Nanobody edits against a bacterial glyoxalase

Target, bacterial glyoxalase: MLADKPIIGFLTTTDPDRARVFFRDTLGLKLISEDPFALVFRVADNTLRISTVEARVPSSHTVLGWLVEDIDETVAALRLRGVEFTTYPGLEQDEAGICRFPGARVAWFRDPDGNTLSLTQLAPA

Starting nanobody, numbered sequentially along the chain: QVQLVESGGGLVQAGGSLRLSCAASGRTDSIERTGWFRQAPGKEREFVAAINLSRGTTYYADSVKGRFTISRDNAKNTVYLQMNSLKPEDTAVYYCAALALDTDSSGREKWRVYWGQGTQVTVSS

Predicted structure:
């Protein structure tokens, strides 16, 4: 039933102007609407809603990620736009911040509100 | 489409300076950002610096902050990397990279990273 329905992702921000700059201008997402309480972006066939709140505590877990075909090119493009990729003590990452796992390559970064985001490239089958 | 040509590489003693140039041609009006990456033998390519061509905002890797300065001359479609206080560990091939908006034959817009061929920088002790 739900398996063929697009999803809506939900994030929060304490600074909607800063979030708009990051998600629209830095990440290149299409802003499709804005109301007094939220920014709404198109992400492929899905929707991302970023709601304005007075206070928040960021989760340490990845809360949103993208499956990408070429993680090296995507990381290079985002670094040219000023994104810093997160390094974790004890995790073996290359100088671009990419970690290799069996079957995948992953990189992490943060939005301005401290949400952890990711890029994943899956290994060919 | 965009073409990038680096120049200004060479051999320099530790503590010395070099200025790299990246000249862009083709659809230069489609370039949003230009930056520098470097690759030492046996290592992955790493980010060095980038500049937003319209706003002038600059970004630097921690390893070069305070020693390297990126700048632009939009009239010449050229970006510069001033490298001061050079160290042997700065020895690498330096690549210019440009983030540009391409439009395909169907009118679909896509961001793409264009690369130069690289220029060798060798810092001797």
């Amino acid at each position: 039933m739900l398996a063929d329905k697009p999803i809506i992702g939900f994030l929060t921000t304490t600074d909607p102007d800063r979030a708009r700059v990051f998600f629209r201008d830095t990440l290149g997402l299409k802003l499709i609407s804005e109301d007094p309480f939220a920014l709404v972006f198109r992400v492929a066939d899905n929707t991302l809603r970023i709601s304005t709140v007075e206070a928040r505590v960021p989760s340490s877990h990845t809360v949103l990620g993208w499956l990408v075909e070429d993680i090296d090119e995507t990381v290079a493009a985002l670094r040219l736009r000023g994104v810093e990729f997160t390094t974790y003590p004890g995790l073996e990452q290359d100088e671009a911040g990419i970690c290799r796992f069996p079957g995948a390559r992953v990189a992490w970064f943060r939005d301005p509100d401290g949400n952890t985001l990711s890029l994943t490239q899956l290994a060919p089958a | 489409q965009v073409q990038l040509v680096e120049s200004g590489g060479g051999l320099v003693q530790a503590g010395g300076s070099l200025r790299l140039s990246c000249a862009a041609s083709g659809r230069t009006d489609s370039i949003e950002r230009t930056g520098w990456f470097r690759q030492a033998p046996g290592k992955e390519r790493e980010f060095v610096a980038a500049i937003n061509l319209s706003r002038g905002t600059t970004y630097y890797a921690d390893s070069v902050k305070g020693r390297f300065t990126i700048s632009r001359d939009n009239a010449k479609n050229t970006v510069y990397l001033q490298m001061n206080s050079l160290k042997p560990e700065d020895t690498a091939v330096y690549y210019c990279a440009a983030l540009a908006l391409d439009t395909d034959s169907s009118g679909r817009e896509k961001w793409r990273v264009y690369w130069g061929q690289g220029t060798q920088v060798t810092v001797s002790s």

All structures and binding effects here are computed, with a model scoring each interface, and none is measured.

Variant 1. T34D/L99I is far inferior to the starting sequence by the score. Before the edits, binder T34 in CDR1 only grazes target L80, while binder L99 in CDR3 packs against target A77 and R81 on the same helix. The model cannot place the variant with confidence. A carboxylate near a leucine may be costly, and so may a branch closer to the backbone at position 99, but the pair does not separate these effects. The starting sequence remains the parent.

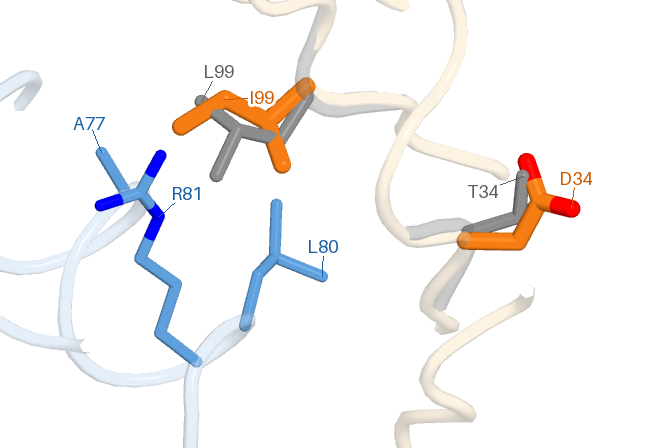
T34D/L99I laid onto the earlier design's pose near target A77, L80 and R81, with old side chains gray, new ones orange and target residues blue. These views use one predicted model apiece and draw its polar contacts as dashes; the discussion ignores those that don't recur across predictions.

Variant 2. With T34L in CDR1, predicted affinity rises sharply. The leucine, like the threonine, makes only marginal contact with target L80, and the differences appear elsewhere. Binder R33 gains packing against L80. In the framework, K43 gains packing against target E95, E44 forms a backbone hydrogen bond with it, and E46 loses its like-charge approach to it. The larger nonpolar side chain may therefore act indirectly, by settling the nanobody's binding face. This variant becomes the parent sequence.

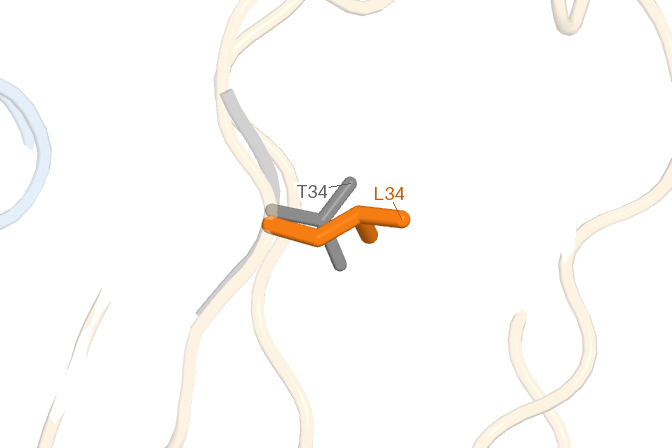
T34L, with no target residue close enough to be drawn.

Variant 3. Y59L/L99I sends computed binding far down. In the parent sequence, Y59 in CDR2 lies against target R81 and G82, where the helix gives way to a loop, and binder L99 touches target A77, L80 and R81. No reliable pose emerges for the variant. Both edits keep a hydrophobic side chain but change its shape, which suggests that hydrophobicity alone is insufficient at one or both sites. Neither is kept.

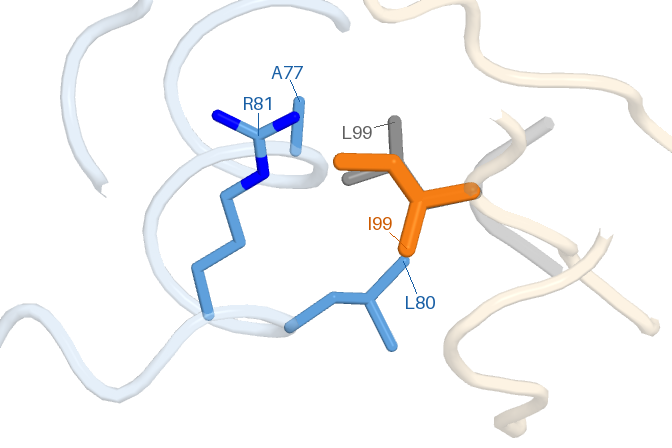
The L99I edit of Y59L/L99I, with target A77, L80 and R81.

Variant 4. For A98W in CDR3, predicted affinity falls steeply. The parent's alanine barely reaches target L80, and with tryptophan the model finds no convincing complex. A weak contact does not necessarily mean free space: the indole may crowd the nanobody's own structure at the base of CDR3. A98 stays.

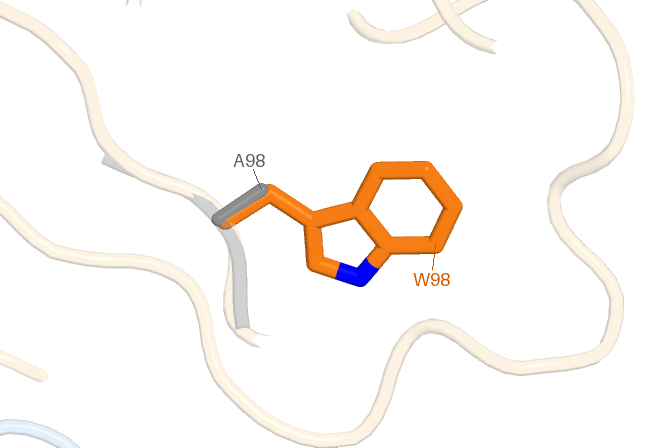
A98W, with no target residue near enough to be shown.

Variant 5. R33L/Y59R is far inferior to the parent sequence by the score. Leucine at CDR1 position 33 keeps the packing against target L80 and R81 but loses the arginine's hydrogen bond to the L80 backbone. Arginine at CDR2 position 59 still touches target R81 and G82 and adds hydrogen bonds to the backbone of R79 and L80. Elsewhere, binder A50 loses L80, binder E44 loses its bond to target E95, and binder E46 again approaches E95's like charge, although a similar pairing of binder D62 with target E84 disappears. The new hydrogen bonds do not rescue the variant, and both edits are dropped.

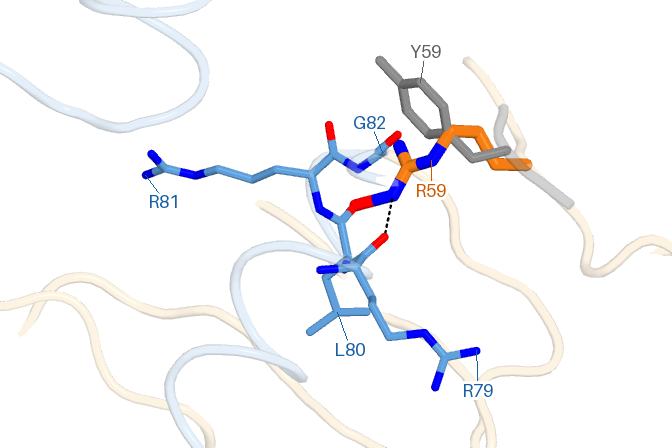
The Y59R edit of R33L/Y59R, with target R79, L80, R81 and G82.

Variant 6. Under W111L/V113A, both in CDR3, computed binding goes down heavily. The parent's W111 only brushes target R81, but V113 packs against E73, A76, A77 and L80 along the target helix and makes a backbone hydrogen bond with E73. The variant has no dependable pose. Trimming the valine plausibly removes useful nonpolar surface, though the tryptophan could also be supporting the loop. The parent sequence is unchanged.

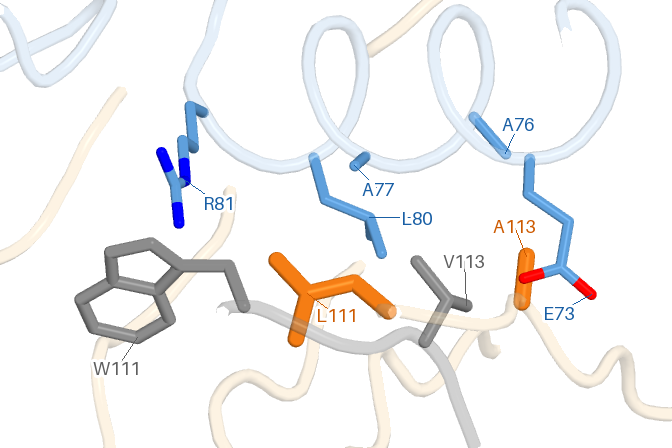
W111L/V113A, with target E73, A76, A77, L80 and R81.

Variant 7. Predicted affinity rises with R33N in CDR1. Asparagine preserves both the hydrogen bond to the backbone of target L80 and the packing against that residue, while giving up the arginine's contact with target R81. A likely reason for the gain is that a short, neutral side chain can still reach the end of the helix without bringing a positive charge near R81. R33N joins T34L in the parent sequence.

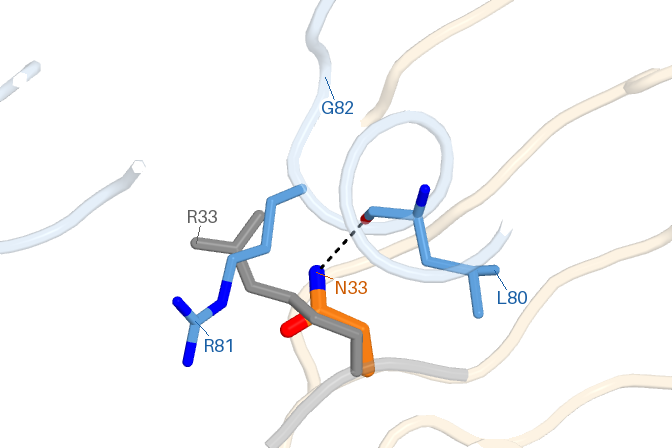
R33N, with target L80, R81 and G82.

Variant 8. A97L, at the start of CDR3, leaves computed binding about level. Both alanine and leucine pack against target L80. In the variant, however, binder V113 loses its contact with L80 and framework W115 loses target A76. The added bulk seems to trade one set of contacts for another, and the edit is not carried forward.

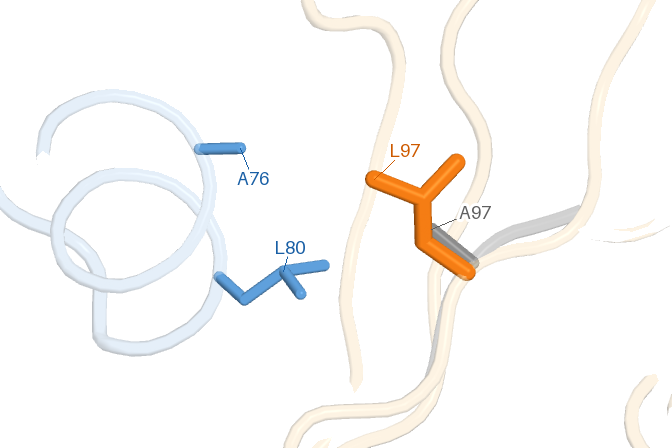
A97L, with target A76 and L80.

Variant 9. With V113R in CDR3, predicted affinity falls a long way. The valine lies against target E73, A76, A77 and L80, whereas the arginine variant cannot be docked confidently. Pairing an arginine with E73 might look attractive, but the rest of this patch is nonpolar and probably suits a compact hydrophobic side chain better than a long, charged one. V113 is retained.

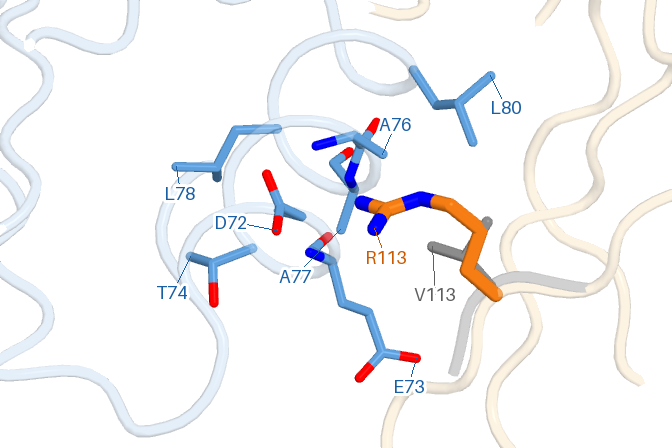
V113R laid onto the earlier design's pose, with target D72, E73, T74, A76, A77, L78 and L80.

Variant 10. L99F in CDR3 is roughly equal to the parent sequence by the score. Phenylalanine meets the same target residues as leucine: A77, L80 and R81. The site appears to have room for a flat aromatic ring but to gain nothing from it. The parent sequence keeps L99.

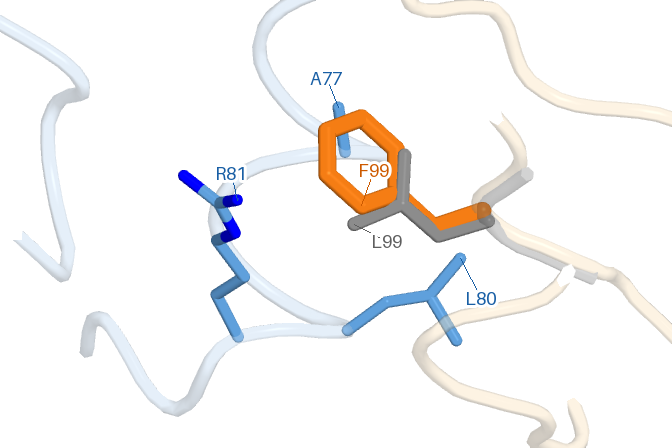
L99F, with target A77, L80 and R81.

Variant 11. Computed binding goes far down for A98P in CDR3. The alanine's only contact is a glancing one with target L80, yet the proline variant yields no trustworthy pose. Proline removes a backbone NH and restricts the chain's geometry. Taken with A98W, this suggests that position 98 matters for the shape of the CDR3 base more than for direct contact. The edit is discarded.

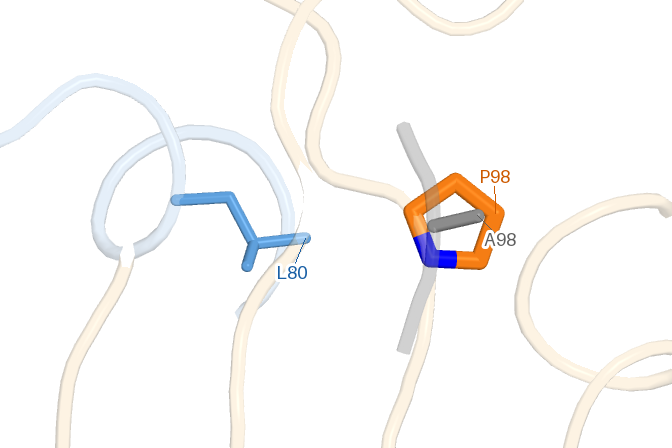
A98P laid onto the earlier design's pose, with target L80.

Variant 12. N33T/K110R is superior to the parent sequence by the score. Threonine in CDR1 keeps the packing against target L80 but lacks the asparagine's hydrogen bond to its backbone, so that bond appears dispensable. CDR3 position 110 has no stable target contact as either lysine or arginine. Nearby, binder R112 gains a salt bridge with target E73, which may reflect a small rearrangement of the loop. Neither edit can be credited alone, and both enter the parent sequence.

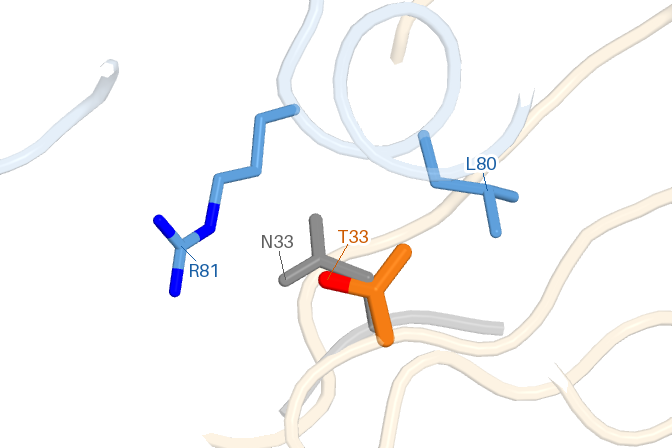
The N33T edit of N33T/K110R, with target L80 and R81.

Variant 13. L99E in CDR3 makes predicted affinity fall sharply. The leucine rests on target A77, L80 and R81, and with glutamate the model settles on no clear pose. Although R81 offers an opposite charge, the carboxylate would also have to sit against an alanine and a leucine. The cost of shielding it from water there probably outweighs any attraction. L99 stays.

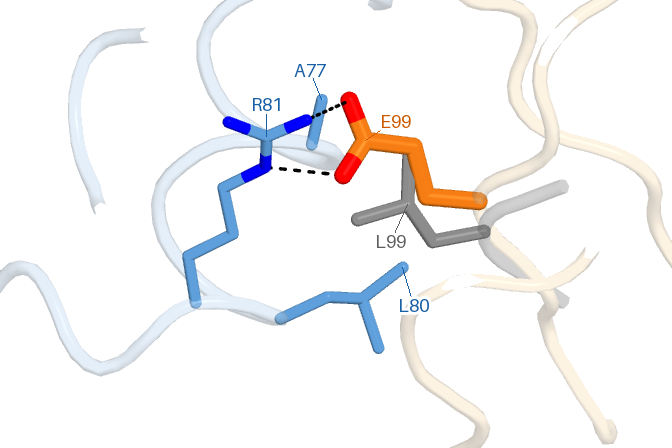
L99E, with target A77, L80 and R81.

Variant 14. A50L in CDR2 is far inferior by the score. Leucine touches target L80 as alanine does, but framework F47 loses L80 and binder Y59 loses target R81. Binder T33 gains a hydrogen bond to the L80 backbone, and binder D62 no longer approaches the like charge of target E84, yet these changes do not compensate. The larger side chain seems to push its neighbors off the helix, and A50 is retained.

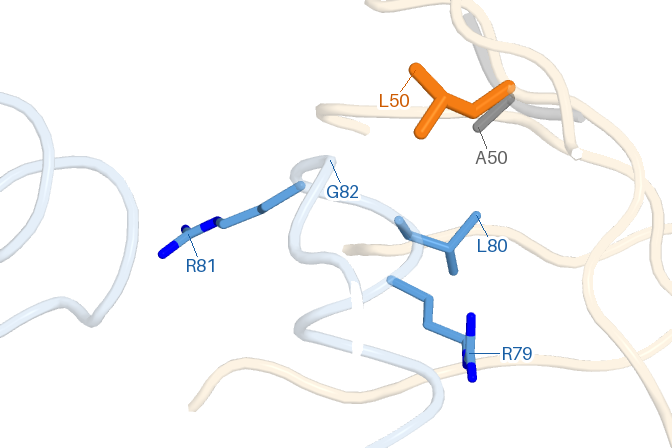
A50L, with target R79, L80, R81 and G82.

Variant 15. With Y59R alone in CDR2, computed binding goes down by a wide margin. Arginine contacts target R81 and G82 just as tyrosine does, so the contacts do not explain the drop. Losing the flat ring or placing a positive charge beside R81 could be responsible. Y59R may thus account for the result of variant 5, which leaves the effect of R33L unknown. The parent sequence keeps Y59.

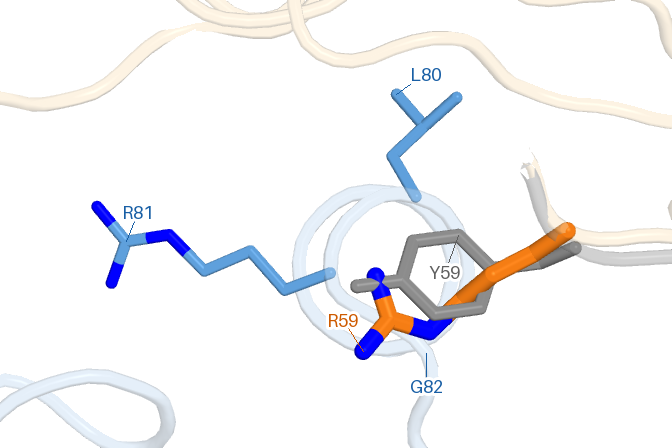
Y59R, with target L80, R81 and G82.

Variant 16. For L99I alone in CDR3, predicted affinity falls steeply. Isoleucine still reaches target A77, L80 and R81, but binder V113 loses target A76 and L80, and framework F37 loses target R79. Since leucine and phenylalanine both suit this position, the likely problem is isoleucine's branch at the beta carbon, which may disturb the surrounding packing. The same edit may have contributed to the losses in variants 1 and 3. It is not kept.

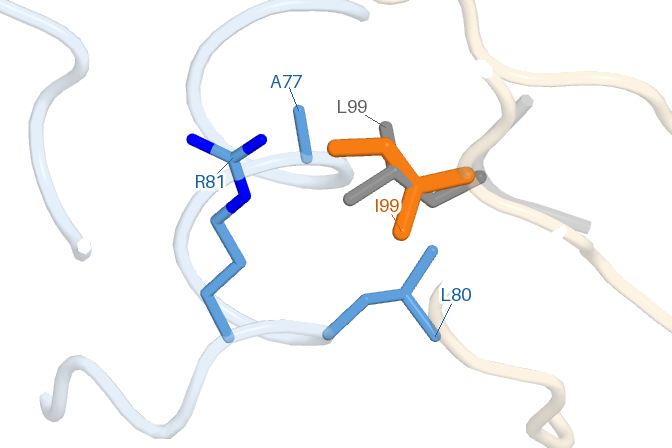
L99I, with target A77, L80 and R81.

The best design is variant 12, which carries R33T/T34L/K110R relative to the start. It is far superior to the starting sequence by the score, and its interface is predicted with confidence.

Final nanobody: QVQLVESGGGLVQAGGSLRLSCAASGRTDSIETLGWFRQAPGKEREFVAAINLSRGTTYYADSVKGRFTISRDNAKNTVYLQMNSLKPEDTAVYYCAALALDTDSSGRERWRVYWGQGTQVTVSS

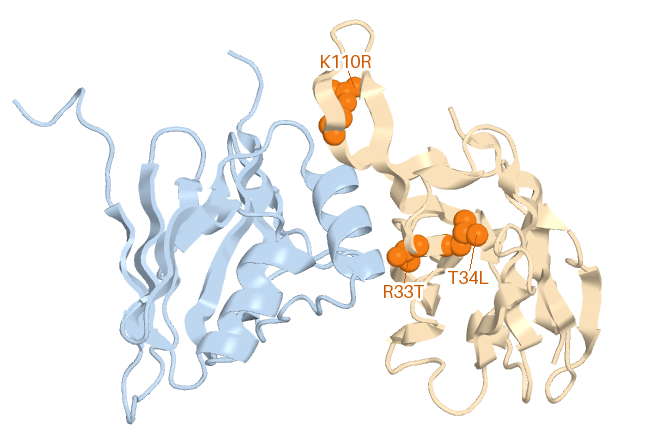
The whole final complex, with the target pale blue, the binder pale orange and the side chains that differ from the start as orange spheres.

The predictions favor a close, mostly nonpolar fit around the target helix from E73 to R81, centered on L80. Binder T33, F37, F47, A50, L99 and V113 all touch that leucine, while W115 covers target A76 and Y59 covers R81 and G82. Salt bridges flank the patch, from binder E32 to target R81 and from binder R112 to target E73. Framework K43, E44 and E46 also meet the target loop at D94 and E95. The framework residues and the two salt-bridging residues are never edited, so their importance is inferred from contacts alone.

Among the side chains tried, the predictions favor a short, neutral polar residue at binder position 33, leucine at 34, alanine at 50 and 98, tyrosine at 59, leucine or phenylalanine at 99, and valine at 113. Position 97 accepts alanine or leucine, and arginine at 110 is supported only together with T33. They disfavor charge on the nonpolar patch at 99 or 113, arginine at 59, beta branching at 99, added bulk at 50 or 98, and proline at 98.